# Side-chain changes in a minibinder against Rhodovibrio FliT

The target is the flagellar protein FliT from Rhodovibrio.

Target sequence: MTASSTDSAIDTRLDDLLAEARGIENALAAGHEQDATELETGIQNICTDIAALPRESARTYLPRLQDLTDALDRISGTMRGRLDGLSAELKQHGARKTAVRAYGKAGSTSSTPTGRR

Starting binder sequence: QDKKILKLRIREIIILLLKALIKFLQDYLKNDPDDDPEPFKPLLVMLRAYRKMLKKILKDEKKK

Modelled complex:
Amino acid sequence: MTASSTDSAIDTRLDDLLAEARGIENALAAGHEQDATELETGIQNICTDIAALPRESARTYLPRLQDLTDALDRISGTMRGRLDGLSAELKQHGARKTAVRAYGKAGSTSSTPTGRR
Amino acid sequence: QDKKILKLRIREIIILLLKALIKFLQDYLKNDPDDDPEPFKPLLVMLRAYRKMLKKILKDEKKK
Repeated sequence: MTASSTDSAIDTRLDDLLAEARGIENALAAGHEQDATELETGIQNICTDIAALPRESARTYLPRLQDLTDALDRISGTMRGRLDGLSAELKQHGARKTAVRAYGKAGSTSSTPTGRR
Repeated sequence: QDKKILKLRIREIIILLLKALIKFLQDYLKNDPDDDPEPFKPLLVMLRAYRKMLKKILKDEKKK
């Protein structure tokens, strides 16, 4: 079992990381908090181990590294959406209400925009 | 609600750093061997610095 275990171990670790990333994405989309520490540590370790392989062997993992990048992009997109929504709600409750009232009055004072030099 | 936004922002930054790490590895593997024979040292330094940052952020949140 040890003769090909290096490739099997890395493939299994990649599968586990991708499954964990999917779980984190789903939890974030459902509004839950998820601890990403194991994913973060696992990606650091797998990159270190792949970088230590002979280049020919390491190159075989390029498509799987792209799979990890795509999974992280999905998590980032979900996090960005939640951050944008929370930030917009806070700004809309306070600042937009005040600004609209102020602009309504200012807009009616420019009755002669070109005549005003 | 402020702490929730802060945690999400910290996690977003961590994800971006991890994507950058993977990108460096991909570029290293695709490069001609004669260009830069030892790009993995910067990767290792970045990995260690990243772990230190995570521990500091978690300690700071735990204390306050």

All structures and effects on binding described here are computed, not measured.

## Q1P and L25Q

Binder Q1, at the N-terminus, has no stable target contact, while L25 in helix 1 rests against target C47, I50, A51 and L65. Predicted affinity is essentially unchanged, and the starting design is retained. P1 grazes target L90. Q25 loses target A51 but keeps the other contacts and hydrogen bonds to the C47 backbone, which may offset the cost of placing an amide among nonpolar groups.

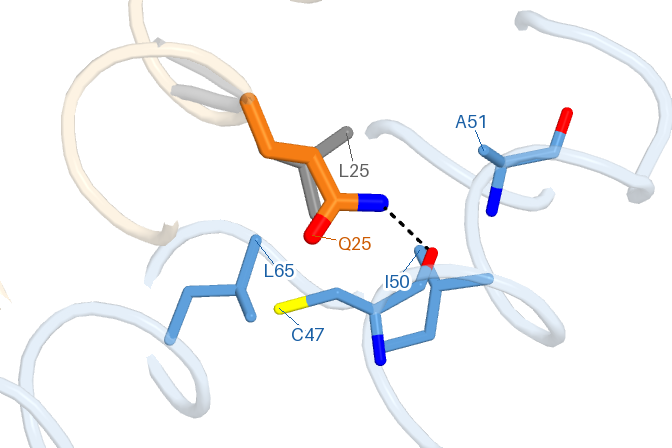
L25Q with target C47, I50, A51 and L65, showing the old side chain in gray, the new one in orange and target residues in blue. Throughout, dashed lines are the polar contacts of just the one model drawn; the text counts only contacts that most of the models share.

## E12R and Q26M

In binder helix 1, E12 forms a salt bridge with target R80, and Q26 touches target L62 and L65 and hydrogen bonds to Q66. The variant is expected to be a stronger binder, and both changes are carried forward.

R12 hydrogen bonds to the backbone and side chain of target S76 and lies along M79 and R80, which may outweigh repulsion from R80. M26 keeps the same neighbors without the hydrogen bond, and its nonpolar chain plausibly suits the two leucines. Either change could account for the gain.

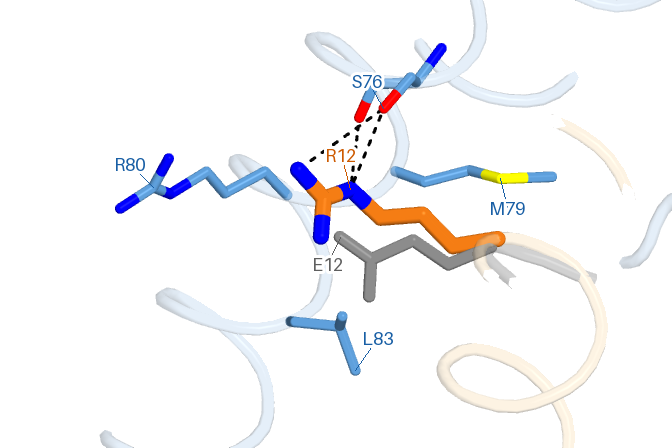
E12R with target S76, M79, R80 and L83.

## F40W and L47I

In binder helix 2, F40 contacts target C47 and A51, and L47 contacts target Q44. The variant scores level with the best design so far and is set aside. W40 retains only target A51, and I47 hardly reaches Q44. These contacts may contribute little, or a new backbone hydrogen bond from binder N31 to target R55 may compensate.

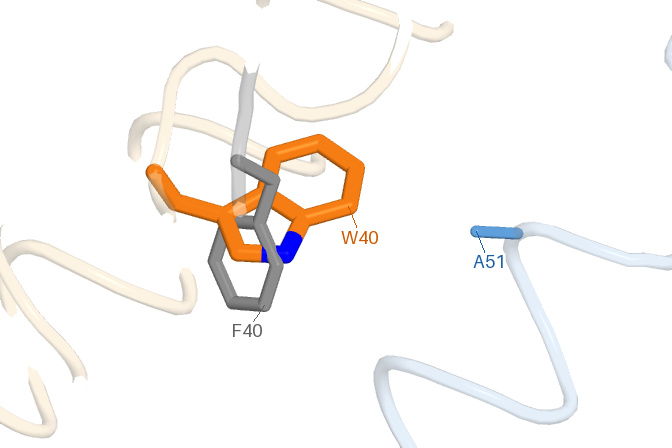
F40W with target A51, the old binder superimposed on the new pose.

## Q1S and L43F

Binder Q1 now brushes target L86, E89 and L90, whereas L43 in helix 2 has no lasting contact. Predicted affinity increases, making this the best design so far. Neither S1 nor F43 touches the target consistently in this model, so the contacts do not explain the gain.

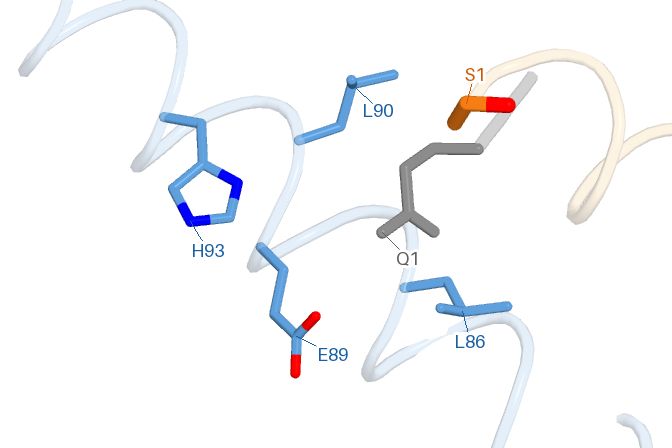
Q1S with target L86, E89, L90 and H93.

## D2G and L29E

These changes lie at opposite ends of binder helix 1. D2 grazes target L90, while L29 sits against target A58 and L62 and makes a backbone hydrogen bond to R59. Predicted affinity is far lower, and the variant is dropped.

No reliable bound arrangement emerges. A carboxylate is probably costly beside the nonpolar target A58 and L62, although glycine could also fray the start of the binder helix.

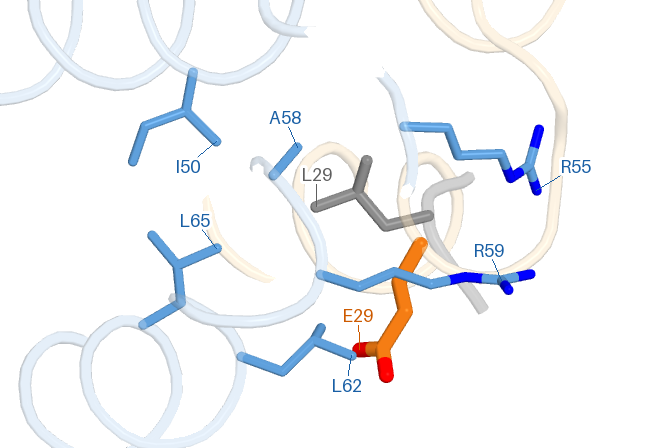
L29E with target I50, R55, A58, R59, L62 and L65, the variant superimposed on the earlier design's pose.

## L21I, L29I and Y50F

Binder L21 in helix 1 touches target Q44 and C47, L29 meets target A58, R59 and L62, and Y50 in helix 2 has no stable partner. The variant scores below the best design so far and is not kept.

I21 loses steady contact. I29 touches target R55, A58, R59 and L62 but lacks the backbone hydrogen bond, and F50 reaches target Q44. Beta-branched isoleucine may fit these helical positions less well than leucine, though no single change is isolated.

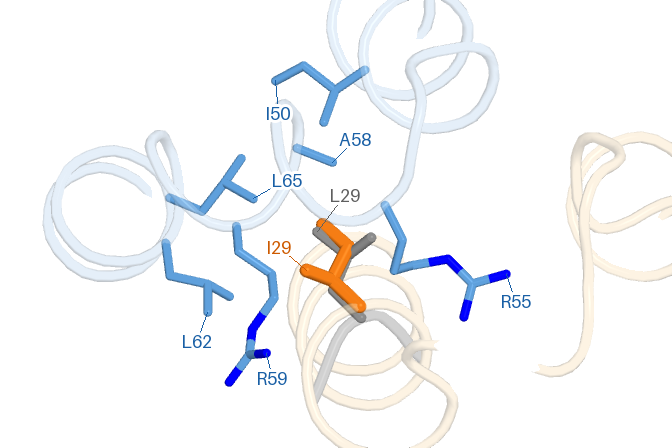
L29I with target I50, R55, A58, R59, L62 and L65.

## Y28F and E38S

Binder Y28, late in helix 1, makes a backbone hydrogen bond to target R55, and binder loop residue E38 has no regular contact. The pair is predicted to be tolerated, without gain, and is not adopted. F28 leans against target R55 in place of the hydrogen bond, while S38 stays free. Neither the tyrosine hydroxyl nor the loop charge appears essential.

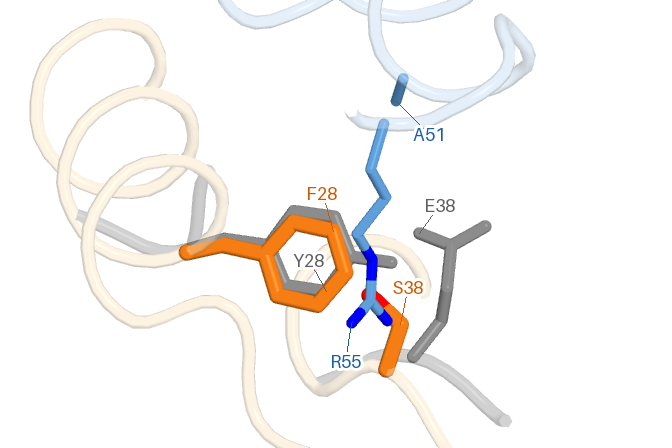
Y28F and E38S with target A51 and R55.

## L21T and F40M

Binder L21 and F40 both touch target C47, with L21 also meeting Q44 and F40 meeting A51. Predicted affinity hardly moves, so neither change is kept. T21 and M40 each retain only target C47, while binder L44 picks up target Q44. This patch seems able to accommodate smaller side chains.

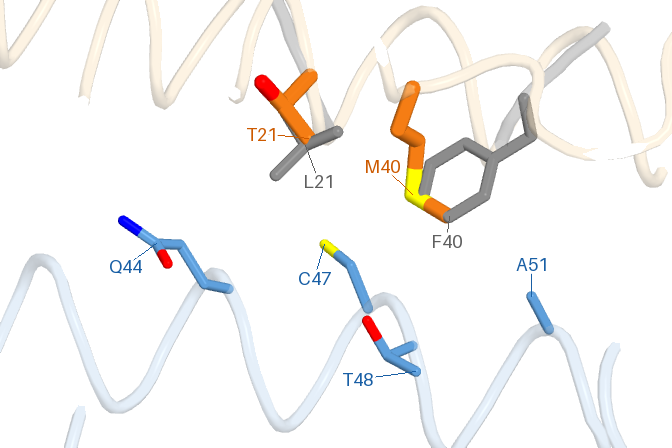
F40M and L21T with target Q44, C47, T48 and A51.

## L8M, L29Y and R51T

Binder L8 in helix 1 nestles against target M79, R82 and L83, and L29 meets target A58, R59 and L62. Binder R51 in helix 2 forms a salt bridge with target E40. The variant scores about the same as the best design so far, which stays in place.

M8 preserves the leucine's contacts, as suits a flexible nonpolar chain. Y29 lies against target R55, A58 and R59 without the backbone hydrogen bond, and T51 only skims E40. Both that bond and the R51 salt bridge therefore seem dispensable here.

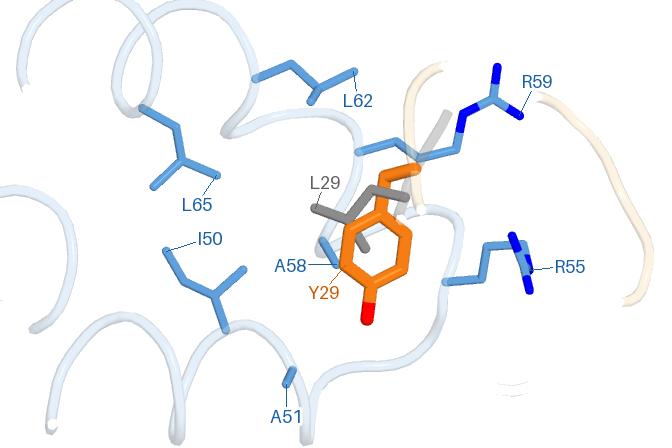
L29Y with target I50, A51, R55, A58, R59, L62 and L65.

## I15P, M26L and R48Q

Binder I15, midway along helix 1, touches target L72, I75 and M79. Binder M26 covers target L62, L65 and Q66, and R48 in helix 2 hydrogen bonds to target Q44. The combination is predicted to be damaging and is discarded.

P15 loses target L72, L26 loses Q66, and Q48 scarcely reaches Q44. Proline is the likeliest cause because it interrupts the hydrogen bonding of a helix, but the other changes may contribute.

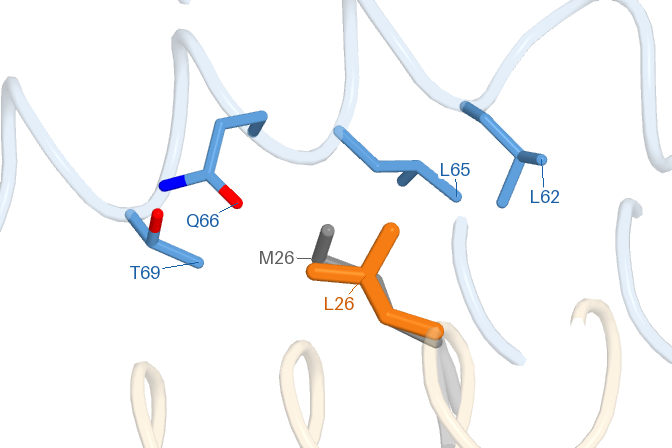
M26L with target L62, L65, Q66 and T69.

## L8F and R51K

Binder L8 contacts target M79, R82 and L83, and R51 pairs with target E40. The variant is expected to be a weaker binder and is not retained. K51 keeps the salt bridge, but F8 loses target M79. Since a variant carrying M8 and T51 is tolerated, poor fit of the rigid ring is the more plausible explanation.

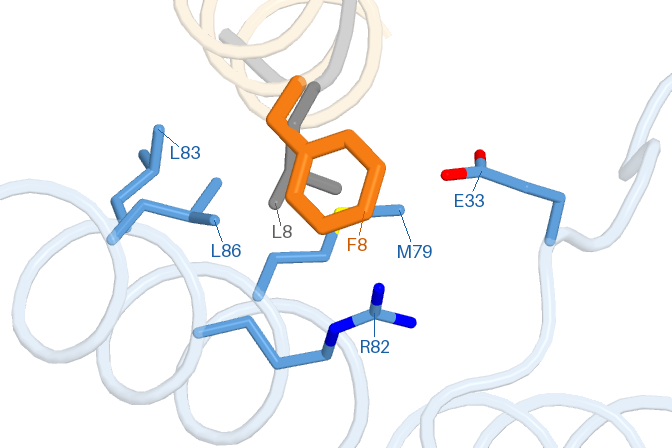
L8F with target E33, M79, R82, L83 and L86.

## L8I and L16M

In binder helix 1, L8 lies against target M79, R82 and L83, while L16 only brushes target S76. Predicted affinity is similar, and the best design so far stands. Both new residues reproduce the old contacts, suggesting that a nonpolar chain of similar size suffices at each position.

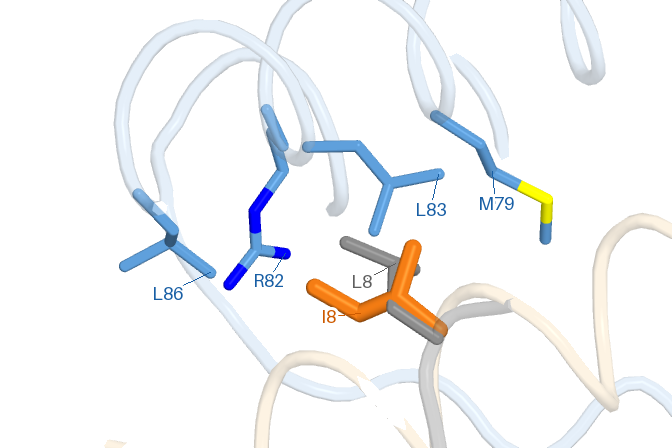
L8I with target M79, R82, L83 and L86.

## L8I, I14Y and R51S

Binder L8 again starts beside target M79, R82 and L83. Binder I14 in helix 1 and R51 both touch target E40, the latter through a salt bridge. Predicted affinity decreases, and the changes are dropped.

Here I8 loses target M79, Y14 stays against E40, and S51 leaves the interface. L8I and a short side chain at position 51 are each tolerated in other variants, so suspicion falls on the bulky Y14 or on the combination.

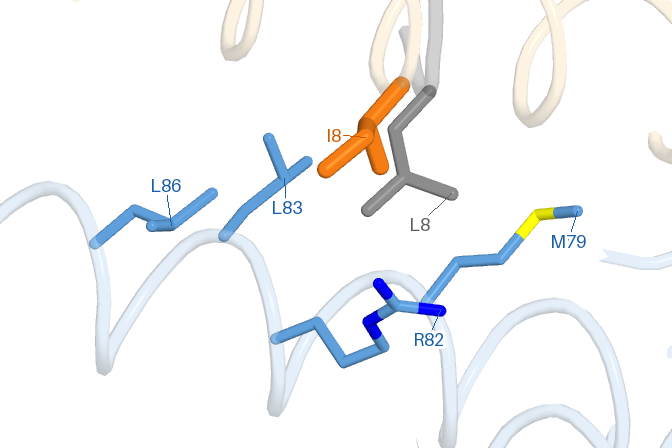
L8I with target M79, R82, L83 and L86.

## K7R and R11Q

In binder helix 1, K7 forms a salt bridge with target E33, and R11 lightly contacts target E33, Q34 and M79. The changes are predicted to be neutral and are not carried forward. R7 maintains the salt bridge, and Q11 hydrogen bonds to the target Q34 backbone. Either positive side chain apparently serves at position 7.

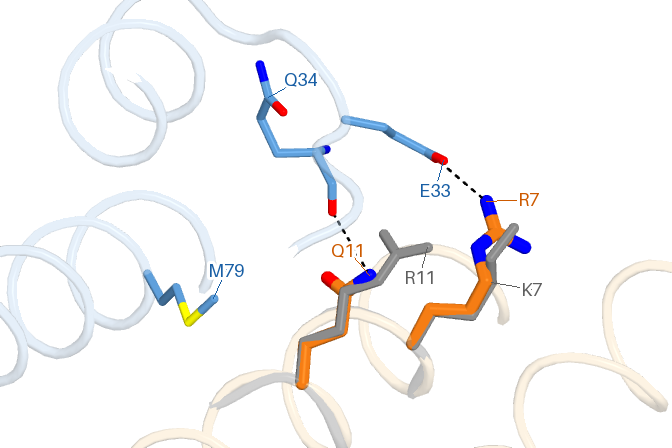
R11Q and K7R with target E33, Q34 and M79.

## L8Y, L44D and K55H

Binder L8 meets target M79, R82 and L83. In binder helix 2, L44 grazes target T48, and K55 hydrogen bonds to target T37 and pairs with E40. The variant scores below the best design so far and is rejected.

Y8 hydrogen bonds to target R82 and reaches L86 but, like F8, loses M79. D44 and H55 have no stable partners. The aromatic ring, the added negative charge and the lost K55 interactions could each play a part.

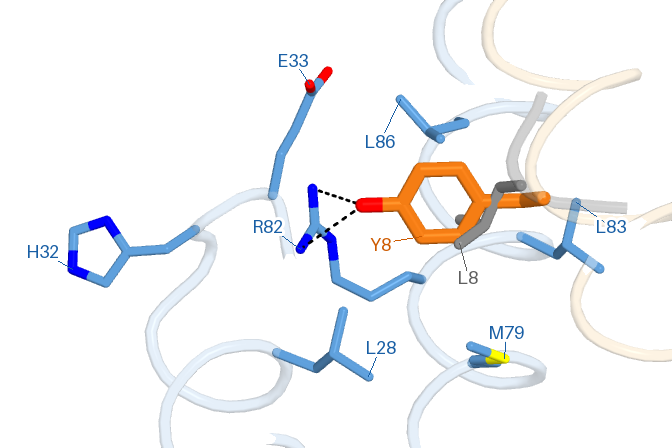
L8Y with target L28, H32, E33, M79, R82, L83 and L86.

## R12H, L29Y and L47E

Binder R12 hydrogen bonds to target S76 and lies along M79 and R80. Binder L29 meets target A58, R59 and L62, and L47 touches target Q44. Predicted affinity is lower, so the variant is set aside.

H12 still bonds to the side chain of target S76 but loses its backbone and R80. Y29 contacts target R55, A58, R59 and L62, while E47 leaves Q44 and skims T48. Given the earlier tolerance of L29Y, the shorter H12 or the charged E47 is more likely responsible.

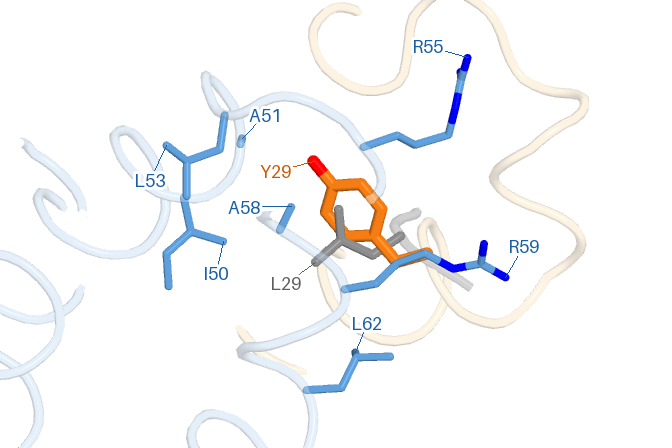
L29Y with target I50, A51, L53, R55, A58, R59 and L62.

## I5Y and I15M

In binder helix 1, I5 touches target L86, and I15 touches target L72, I75 and M79. The variant is expected to bind about equally well and is not adopted. Y5 spreads across target L83, L86, S87 and L90, and M15 exchanges L72 for E40. The wider contact brings no net gain, although opposing effects could cancel.

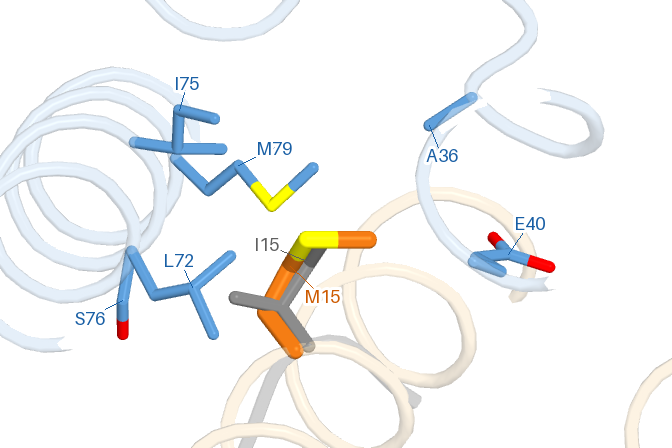
I15M with target A36, E40, L72, I75, S76 and M79.

## D2I, R51E and L54R

Binder D2 brushes target L90, R51 pairs with target E40, and L54 in helix 2 has no consistent contact. Together the changes are predicted to be advantageous, and all are kept.

R54 takes over the salt bridge to target E40 and hydrogen bonds to T37. E51 only grazes target Q44, and I2 remains marginal at L90. Position 54 may present arginine to this polar patch better than position 51 does, but its effect is not isolated.

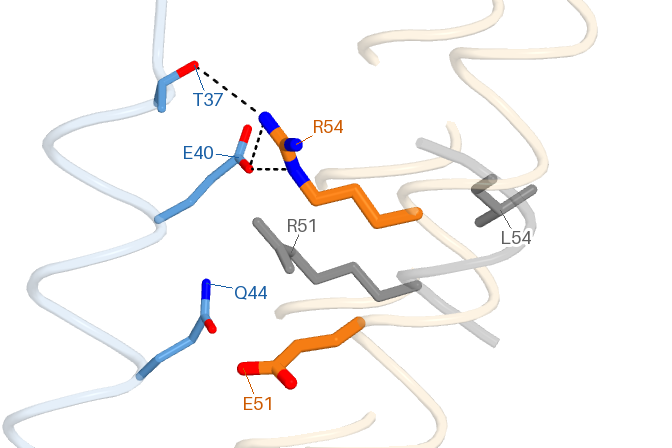
R51E and L54R with target T37, E40 and Q44, the old binder superimposed on the new pose.

## The design with Q1S, D2I, E12R, Q26M, L43F, R51E and L54R

The last variant is the best overall. Its predicted affinity is far higher than that of the starting design, and its interface is modelled with confidence. Binder F43, initially without a stable contact, now rests on target C47, T48 and A51.

Final binder sequence: SIKKILKLRIRRIIILLLKALIKFLMDYLKNDPDDDPEPFKPFLVMLRAYEKMRKKILKDEKKK

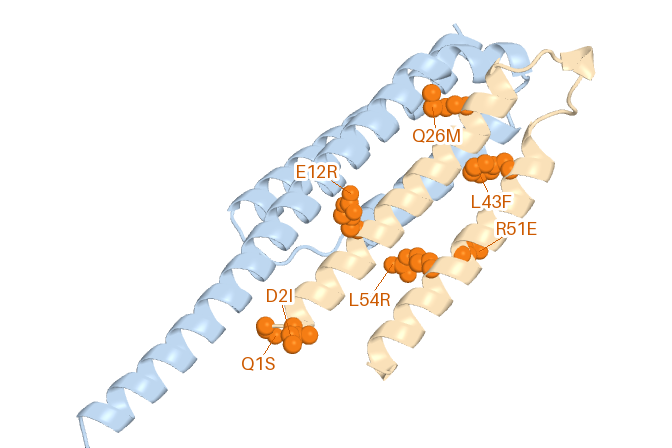
The final complex, with the target in pale blue, the binder in pale orange and side chains that differ from the start as orange spheres.

## What the predictions favor against FliT

The predictions favor a long nonpolar stripe on binder helix 1, formed by I5, L8, I15, L18, I22, L25, M26 and L29. It follows the target from L86 through M79 and L72 to L62. Position 8 suits leucine, methionine or isoleucine in contact with target M79, and position 29 suits leucine, with tyrosine also tolerated. Binder F40 and F43 extend the nonpolar surface around target A51, although position 40 also accepts tryptophan or methionine.

Polar contacts border the stripe. The favored arrangement has a positive residue at binder position 7 for target E33, lysine at 19 for target D73, arginine at 12 for target S76, and arginine at 54 for target T37 and E40. The end of binder helix 1 and the following loop add backbone hydrogen bonds to target R55 and R59.

The largest predicted loss accompanies glutamate at binder position 29 together with glycine at 2. The predictions also argue against aromatic rings at 8, tyrosine at 14, proline at 15, isoleucine at 21 and 29, histidine at 12 or 55, and acidic residues at 44 or 47. Each of these appears only alongside other changes, so its individual cost remains an inference.